Target, endoribonuclease YbeY from Desulfovibrionaceae: MSPLERFPQEQTDAPSDSGALRLNLSGGGLCWRLPFCRAELHRALSAMLRAAGSGPAELDLVLVRDAGMADYNLRYMGCHGPTNVLSFPIDEQIAGPEDEDVPVQLGSLVFSVDTLHRETLLYGQDPEEHCLRLLAHGLGHLVGYDHGPEMDELCSEMLSAAEAWLTAQ

Starting minibinder: MTSLERYLLKQKMHLFVASVRAEYAEKLKGATKEEFIALLKEKGKGTPFGYFFENPEELDDFWENHIEAQQ

This is the structural model for those sequences.
């Protein structure tokens, strides 16, 4: 194993098989407020989708502050104030004739960096684990699950996969 | 460094960058991206911020999303 395999310039760490992810990041100027860099986010989300049994996928991740999240929450959920994550699945997800070759458009995750920070401090949580838990929850909604035991099990599997992938570097 | 310590330190990266820009303003006139990054690495040595400048993925992410947007 060469020393270069530990550095991010080795693009082989990104999934290149049926779990491949195209990650579109909006609000990237807020990424430094997360416990992960963009490459780590890509790897974590890819591991989660693989654990969920997803083939190639495309995902929009939209980073916002609390004010932006409150706007989303009011406009689309009719709720006041910010929340940690909102999922916006694409209603017309088309299963390609060969799921392995055509990315599935999952939709968007809107994620408040301020709410993550507040919850991390208020509840004494590990920021990496809390961030991954919120991402897993959001992805569960995008792949078609609602709250309940099946979602809880999927989130646990996605979280474990993401943690294993990140620590295997 | 713990996950929490790294996370909190990352929140302060903009302060570190701003201090380097202010202290070395004359040297940085006309400096290239590579020269600015090299200065950040030099001044980050021996500080906790050095971790971020030794990790290429962190550096690329920070440059694209924070430093470059300020120029």
């Amino acid at each position: 194993m060469s020393p270069l395999e530990r550095f991010p310039q080795e693009q082989t760490d990104a999934p290149s098989d049926s779990g491949a992810l195209r990650l579109n990041l909006s609000g990237g100027g807020l990424c430094w407020r997360l416990p992960f860099c963009r490459a780590e986010l890509h790897r974590a989300l890819s591991a989660m989708l693989r654990a969920a049994g997803s083939g190639p996928a495309e995902l929009d991740l939209v980073l916002v502050r609390d004010a932006g999240m409150a706007d989303y929450n009011l406009r689309y959920m009719g709720c006041h104030g910010p929340t940690n994550v909102l999922s916006f699945p694409i209603d017309e997800q088309i299963a390609g004739p060969e799921d392995e070759d055509v990315p599935v458009q999952l939709g968007s995750l809107v994620f408040s960096v301020d709410t993550l920070h507040r919850e991390t401090l208020l509840y004494g949580q590990d920021p990496e684990e809390h961030c991954l838990r919120l991402l897993a929850h959001g992805l569960g909604h995008l792949v078609g699950y609602d709250h309940g035991p099946e979602m809880d099990e999927l989130c646990s599997e996605m979280l474990s996969a993401a943690e294993a992938w990140l620590t295997a570097q | 460094m713990t996950s929490l310590e790294r996370y909190l330190l990352k929140q302060k990266m903009h302060l570190f960058v701003a201090s380097v820009r202010a202290e070395y303003a004359e040297k940085l006139k006309g400096a290239t991206k590579e020269e600015f990054i090299a200065l950040l690495k030099e001044k980050g040595k021996g500080t906790p911020f050095g971790y971020f400048f030794e990790n290429p993925e962190e550096l690329d992410d920070f440059w694209e999303n924070h430093i470059e947007a300020q120029q």

All structures and outcomes here are computed by comparing predicted interfaces, and none is measured.

## Step 1: Tyr7Phe

Binder Tyr7, in helix 1, lies against target Leu34, Pro35, His117 and Pro127 and hydrogen-bonds to His117. Tyr7Phe comes out behind the starting parent sequence in the prediction and is dropped. The ring keeps those neighbours and adds target Leu116 and Thr120, so the missing hydroxyl and its hydrogen bond are the likely cost.

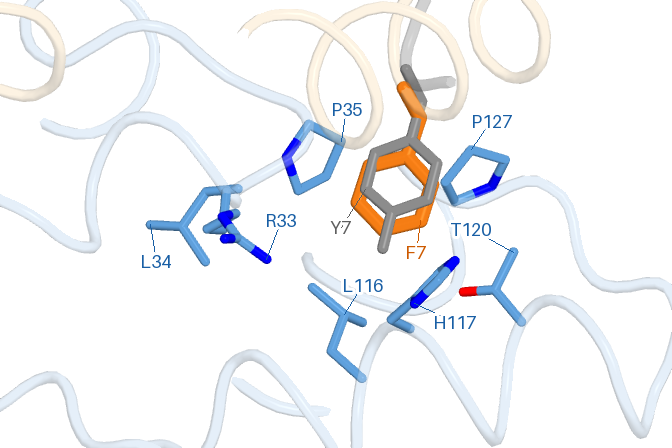
Tyr7Phe, with the old side chain gray, the new one orange, and target residues, including Pro35 and His117, blue. Dashes in these pictures mark polar contacts in a single prediction; the text counts only contacts that most of the models share.

## Step 2: Tyr7Phe/His14Ile

Tyr7Phe again removes the hydroxyl that meets target His117, while His14Ile replaces a helix 1 ring resting on target Trp32. Predicted affinity falls sharply. The model finds no reliable placement for the binder. Since Tyr7Phe alone costs less, isoleucine probably adds damage, perhaps by matching the flat tryptophan poorly.

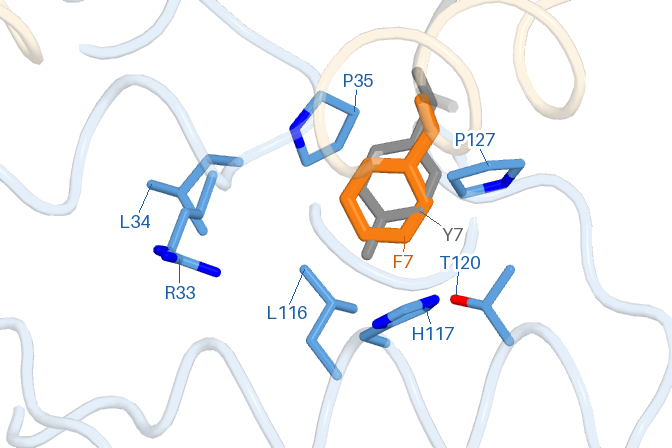
The Tyr7Phe edit among target Leu34, Pro35, His117 and Pro127.

## Step 3: Gln11His/Asn65Asp

Binder Gln11, in helix 1, touches target Arg33 and hydrogen-bonds to its backbone, and binder Asn65, in helix 4, touches target Gly28. Gln11His/Asn65Asp comes out far ahead in the prediction and becomes the parent sequence.

His11 lies against target Trp32 and Arg33. Asp65 forms a salt bridge with target Arg38, which binder Asp61 and Glu64 now also touch. A ring beside the tryptophan and an acid beside the arginine are both plausible gains, and their shares cannot be separated.

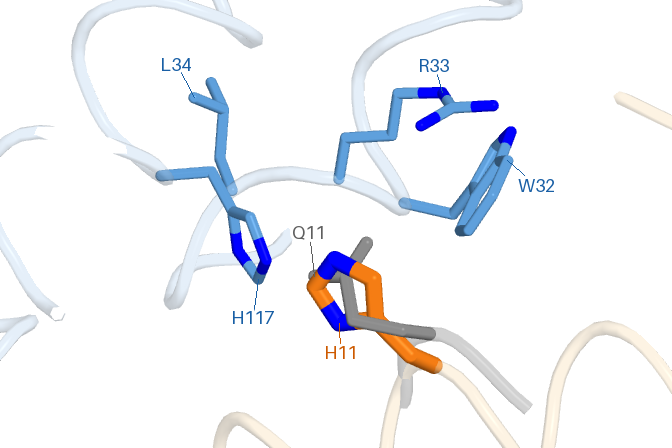
Gln11His beside target Trp32 and Arg33.

## Step 4: Tyr7Gln/Asp61Lys

Tyr7Gln removes the ring between target Pro35 and Pro127. Asp61Lys reverses a helix 4 charge that touches target Cys37 and holds Arg38 through a salt bridge and a backbone hydrogen bond. The pair is predicted to be very damaging. The binder's position becomes uncertain, plausibly through both lost ring packing and repulsion between lysine and arginine.

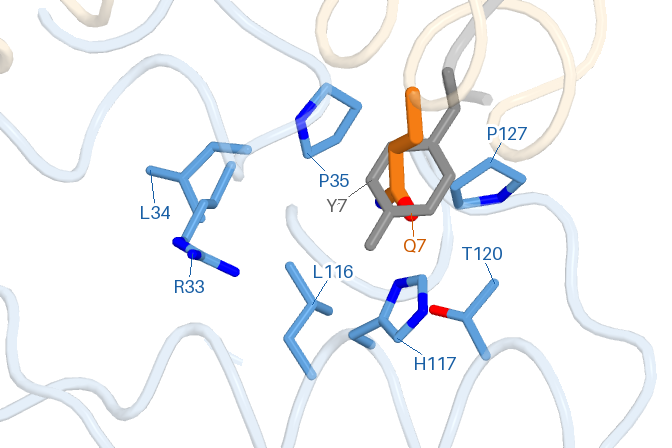
Tyr7Gln laid onto the parent's pose, near target Pro35, His117 and Pro127.

## Step 5: Tyr7Ile/Asp61Tyr

The same binder residues, partners of target His117 and Arg38, now become isoleucine and tyrosine. This variant lands far behind the parent sequence in the prediction, with no dependable docking. Branched isoleucine may be a poor substitute for a flat ring, and tyrosine at 61 cannot form a salt bridge.

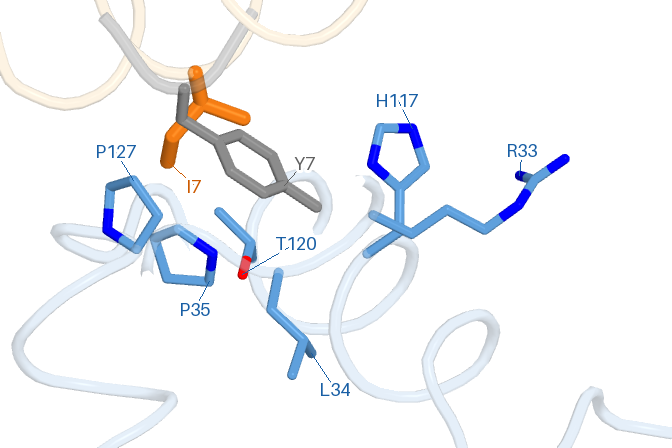
Tyr7Ile overlaid on the parent's pose, with target Leu34, Pro35 and His117.

## Step 6: Ser3Tyr/Lys10Arg

In helix 1, binder Ser3 hydrogen-bonds to target Asp126 and touches Pro127 and Glu128. Binder Lys10 rests on target Trp32 and bonds to the backbone of Leu34 and Phe36. With Ser3Tyr/Lys10Arg, predicted affinity falls steeply.

Tyr3 makes no stable contact, Arg10 keeps only the Leu34 bond, and binder Arg6 loses its salt bridge to target Glu128. The larger side chains may displace the helix, though neither is tested alone.

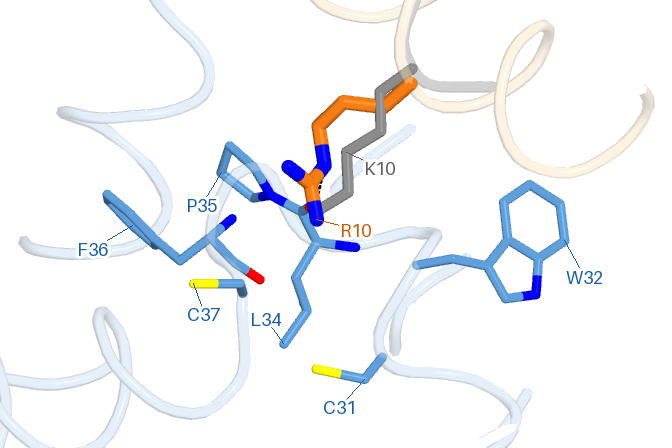
Lys10Arg beside target Trp32, Leu34 and Phe36.

## Step 7: Tyr7Leu/Leu8Ser

Tyr7Leu replaces the ring bonded to target His117, and Leu8Ser changes a neighbour with no lasting target contact. Together they are predicted to be severely damaging. No trustworthy complex emerges. Leucine may not fill the tyrosine's site, and serine may weaken helix 1.

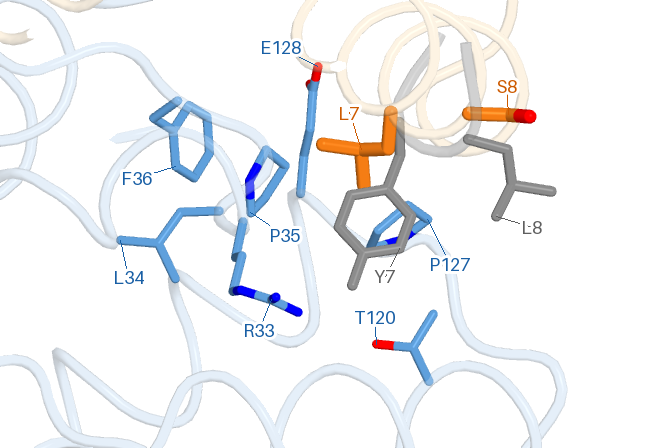
Tyr7Leu/Leu8Ser placed on the parent's pose, near target Leu34, Pro35 and Pro127.

## Step 8: Ser3His/His14Val

Ser3His replaces the hydrogen-bond partner of target Asp126, and His14Val the ring on target Trp32. The prediction puts this variant far behind the parent sequence. His3 bonds to target Glu128 instead, Val14 still touches Trp32, and binder Glu64 loses target Arg38. Losing the Asp126 bond or the ring-to-ring contact could each contribute.

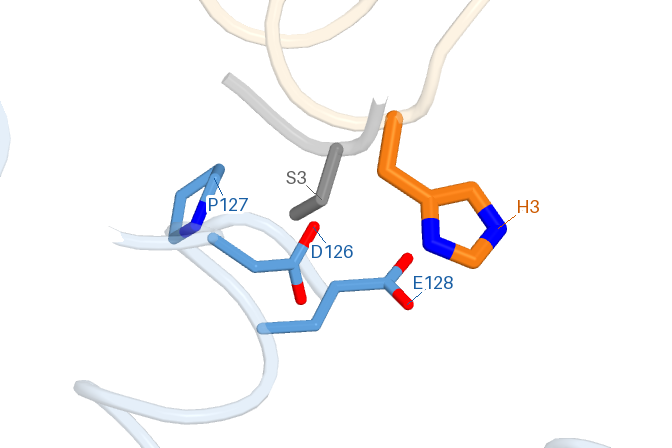
Ser3His against target Asp126, Pro127 and Glu128.

## Step 9: Glu68Met

Binder Glu68, in helix 4, only grazes target Gly29 and Arg38. Predicted affinity falls a long way with Glu68Met, and the model cannot settle on a binding mode. Such faint contacts do not explain the loss, although negative charge near Arg38 may matter.

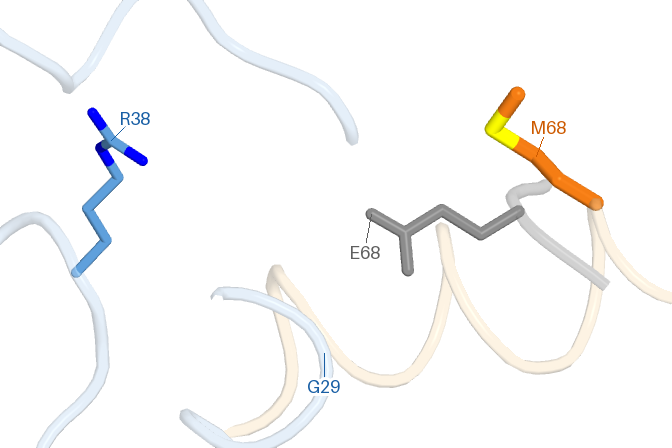
Glu68Met near target Gly29 and Arg38.

## Step 10: Ser3Asp/Tyr7Arg

Ser3Asp puts an acid where serine bonds to target Asp126, and Tyr7Arg puts a base where the ring meets target Leu34 and Pro35. The combination is predicted to be highly damaging and leaves the complex poorly defined. Aspartate probably repels target Asp126 and Glu128, while arginine may be ill suited to a largely nonpolar site.

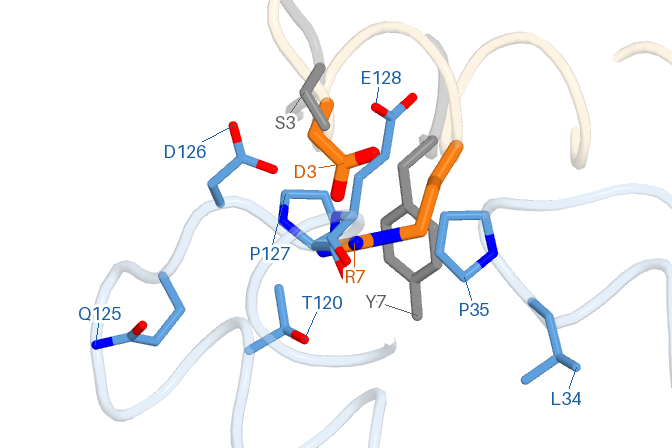
Ser3Asp/Tyr7Arg laid onto the parent's pose, with target Pro35, Asp126 and Glu128.

## Step 11: Glu58Lys

Binder Glu58, in helix 4, sits close to the like charge of target Glu40. With Glu58Lys, predicted affinity rises, and the edit joins the parent sequence. Lys58 forms a salt bridge with Glu40, so turning repulsion into attraction is the likely benefit. Elsewhere, binder Lys10 gains a bond to the backbone of target Cys31, and binder Glu64 slips off target Arg38.

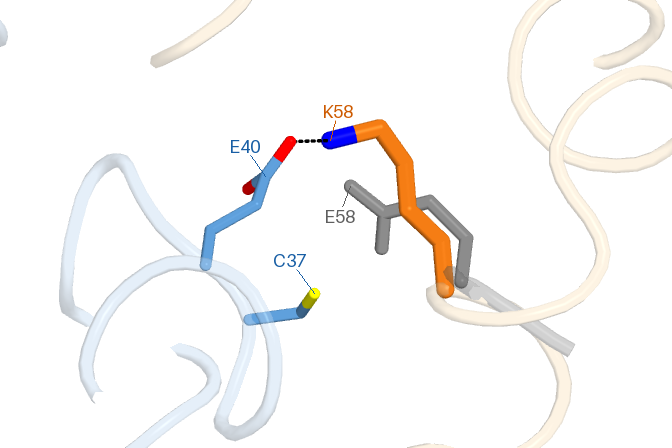
Glu58Lys beside target Cys37 and Glu40.

## Step 12: Tyr7Val/Asp61Gln

Tyr7Val shortens the side chain that reaches target His117, and Asp61Gln neutralises a salt-bridge partner of target Arg38. The variant comes out far behind in the prediction and has no convincing placement. Valine is probably too small for the site, and glutamine cannot pair charges. Either could be responsible.

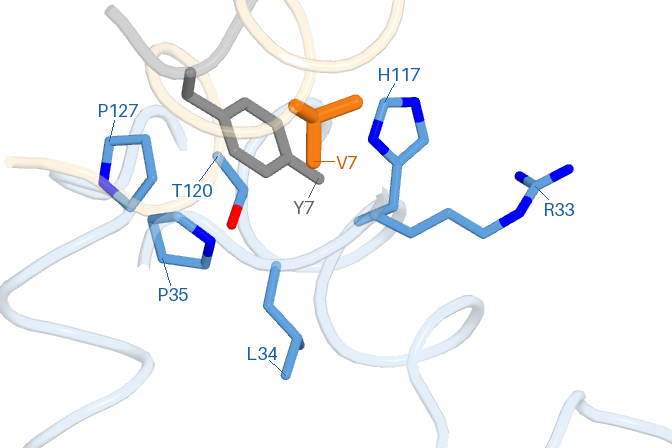
Tyr7Val overlaid on the parent's pose, among target Pro35, His117 and Pro127.

## Step 13: Lys10Ala

Binder Lys10 lies on target Trp32 and bonds to the backbone of Cys31, Leu34 and Phe36. Lys10Ala is predicted to be tolerated, about level with the parent sequence, which keeps its lysine. Ala10 has no persistent target contact. The lysine's bonds may only just repay the cost of removing its water and fixing a flexible chain in place.

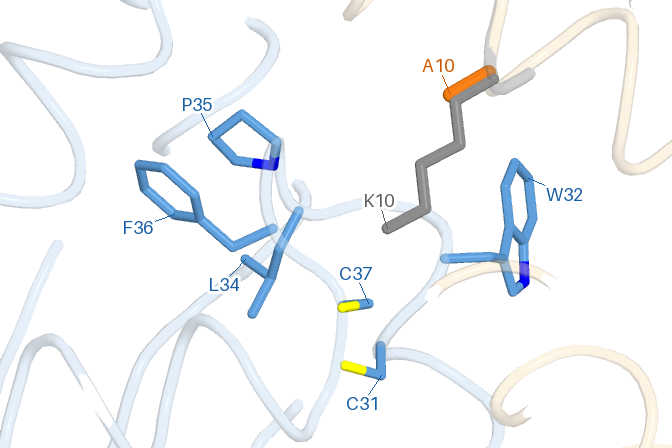
Lys10Ala next to target Cys31, Trp32, Leu34 and Phe36.

## Step 14: Ser3Gly/Tyr7Phe

These edits remove the binder hydroxyls that bond to target Asp126 and His117. Predicted affinity falls. Gly3 merely brushes target Asp126 and Pro127, and Phe7 keeps the ring contacts without the hydrogen bond. The setback resembles that of Tyr7Phe alone, suggesting that glycine adds no large penalty.

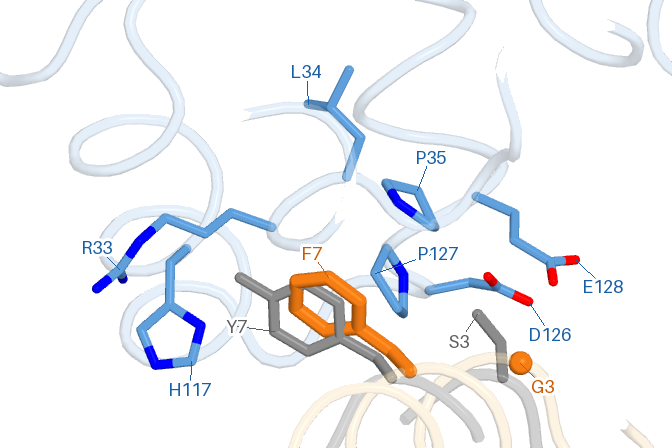
Ser3Gly/Tyr7Phe with target His117, Asp126 and Pro127.

## Step 15: Met13Phe/Asp60Glu

Binder Met13, in helix 1, has no stable target contact, and binder Asp60, in helix 4, just skims target Arg6. Met13Phe/Asp60Glu is predicted to be advantageous and becomes the parent sequence. Neither new residue holds onto the target, so direct contacts do not explain the gain. Better packing within the binder, or glutamate's stronger preference for helices, might contribute.

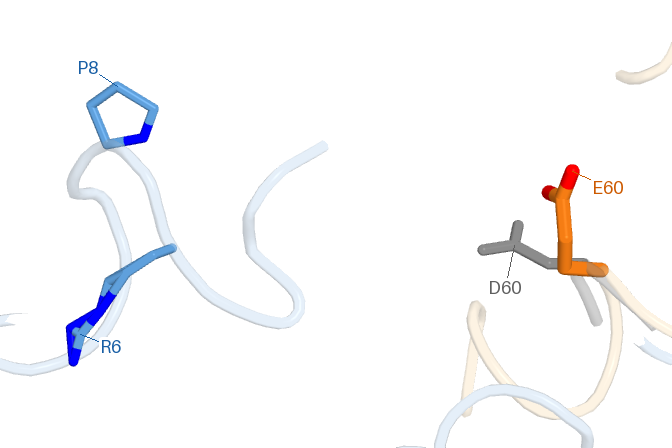
Asp60Glu near target Arg6 and Pro8.

## Step 16: Ser3Glu/Glu64Arg

Binder Ser3 bonds to target Asp126 and the Glu128 backbone, and binder Glu64 now forms a salt bridge with target Arg38. Ser3Glu/Glu64Arg falls far behind in the prediction, with no reliable bound arrangement. Each edit places a charge beside target charges of the same sign, making repulsion a likely cause.

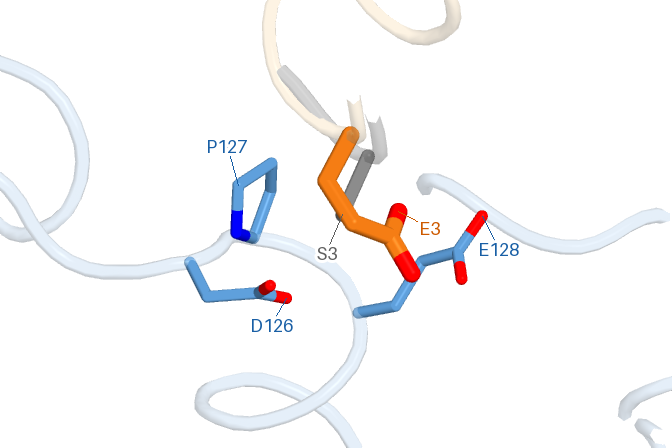
Ser3Glu placed on the parent's pose, beside target Asp126 and Glu128.

## Step 17: Arg6His/Phe62Leu

Binder Arg6, in helix 1, forms a salt bridge with target Glu128, and binder Phe62, in helix 4, leans on target Trp32. Arg6His/Phe62Leu brings a large fall in predicted affinity. Both shorter side chains lose their partners, and binder Ser3 loses its bond to the Glu128 backbone. Gains elsewhere, including a bond from binder His14 to Trp32, apparently cannot compensate.

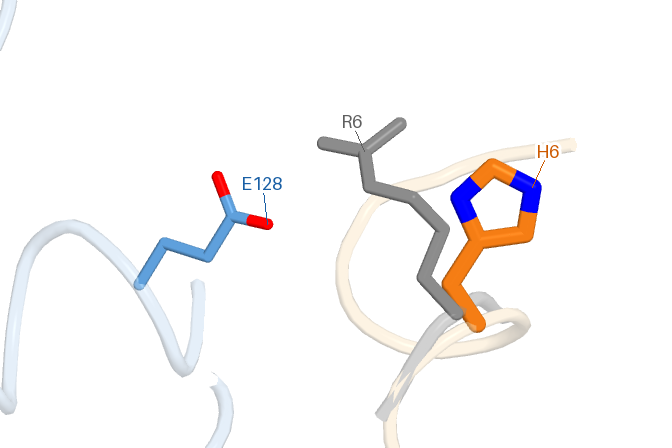
Arg6His opposite target Glu128.

## Step 18: His14Gln

Binder His14 rests against target Trp32. His14Gln comes out behind the parent sequence in the prediction. Glutamine still touches the tryptophan, but binder Asp65 loses its salt bridge to target Arg38. The histidine ring may seat the binder in a way that a flexible amide does not.

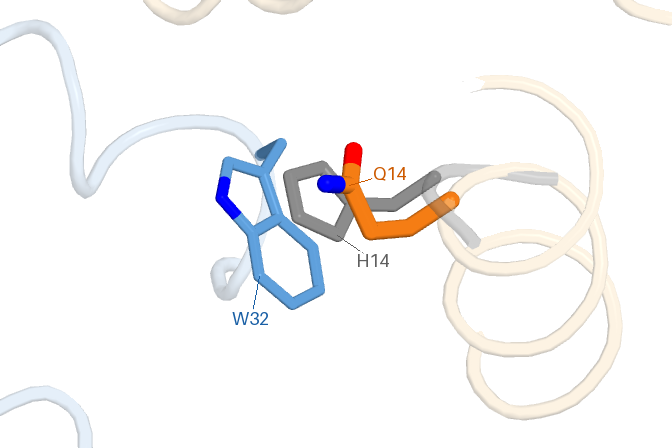
His14Gln against target Trp32.

## The resulting design

The best design carries Gln11His/Met13Phe/Glu58Lys/Asp60Glu/Asn65Asp and comes out far ahead of the start in the prediction.

Final sequence: MTSLERYLLKHKFHLFVASVRAEYAEKLKGATKEEFIALLKEKGKGTPFGYFFENPEKLEDFWEDHIEAQQ

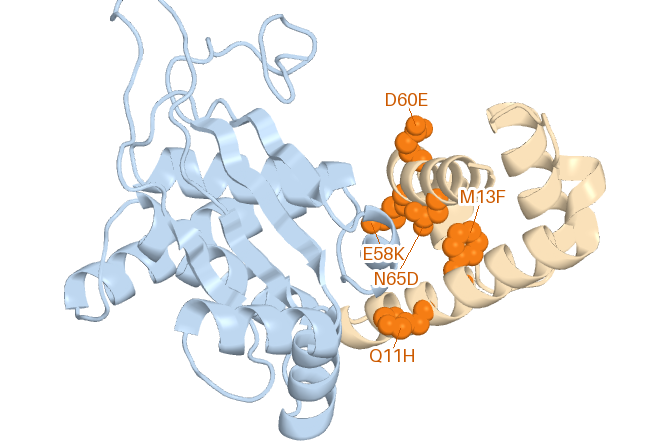
The final complex, with the target pale blue, the binder pale orange and side chains that differ from the start as orange spheres.

## What the target wants

On binder helix 1, the predictions favor tyrosine at 7, with its ring against target Leu34, Pro35 and Pro127 and its hydroxyl bonded to His117. They also favor a small, neutral serine at 3 and arginine at 6, facing target Asp126 and Glu128. Rings appear to suit target Trp32, which meets binder His11, His14 and Phe62. Binder Lys10 seems dispensable despite its hydrogen bonds.

On helix 4, the predictions favor matching charges: lysine at 58 for target Glu40, and acids at 61, 64, 65 and 68 around target Arg38. Binder Glu57 pairs with target Arg43 but is untested.

Single edits argue against removing the hydroxyl at 7, or placing glutamine at 14 or methionine at 68. Paired edits, where the blame is less certain, argue against nonaromatic residues at 7, bulky or acidic residues at 3, shorter side chains at 6 and 62, and neutral or positive replacements for the acids facing target Arg38.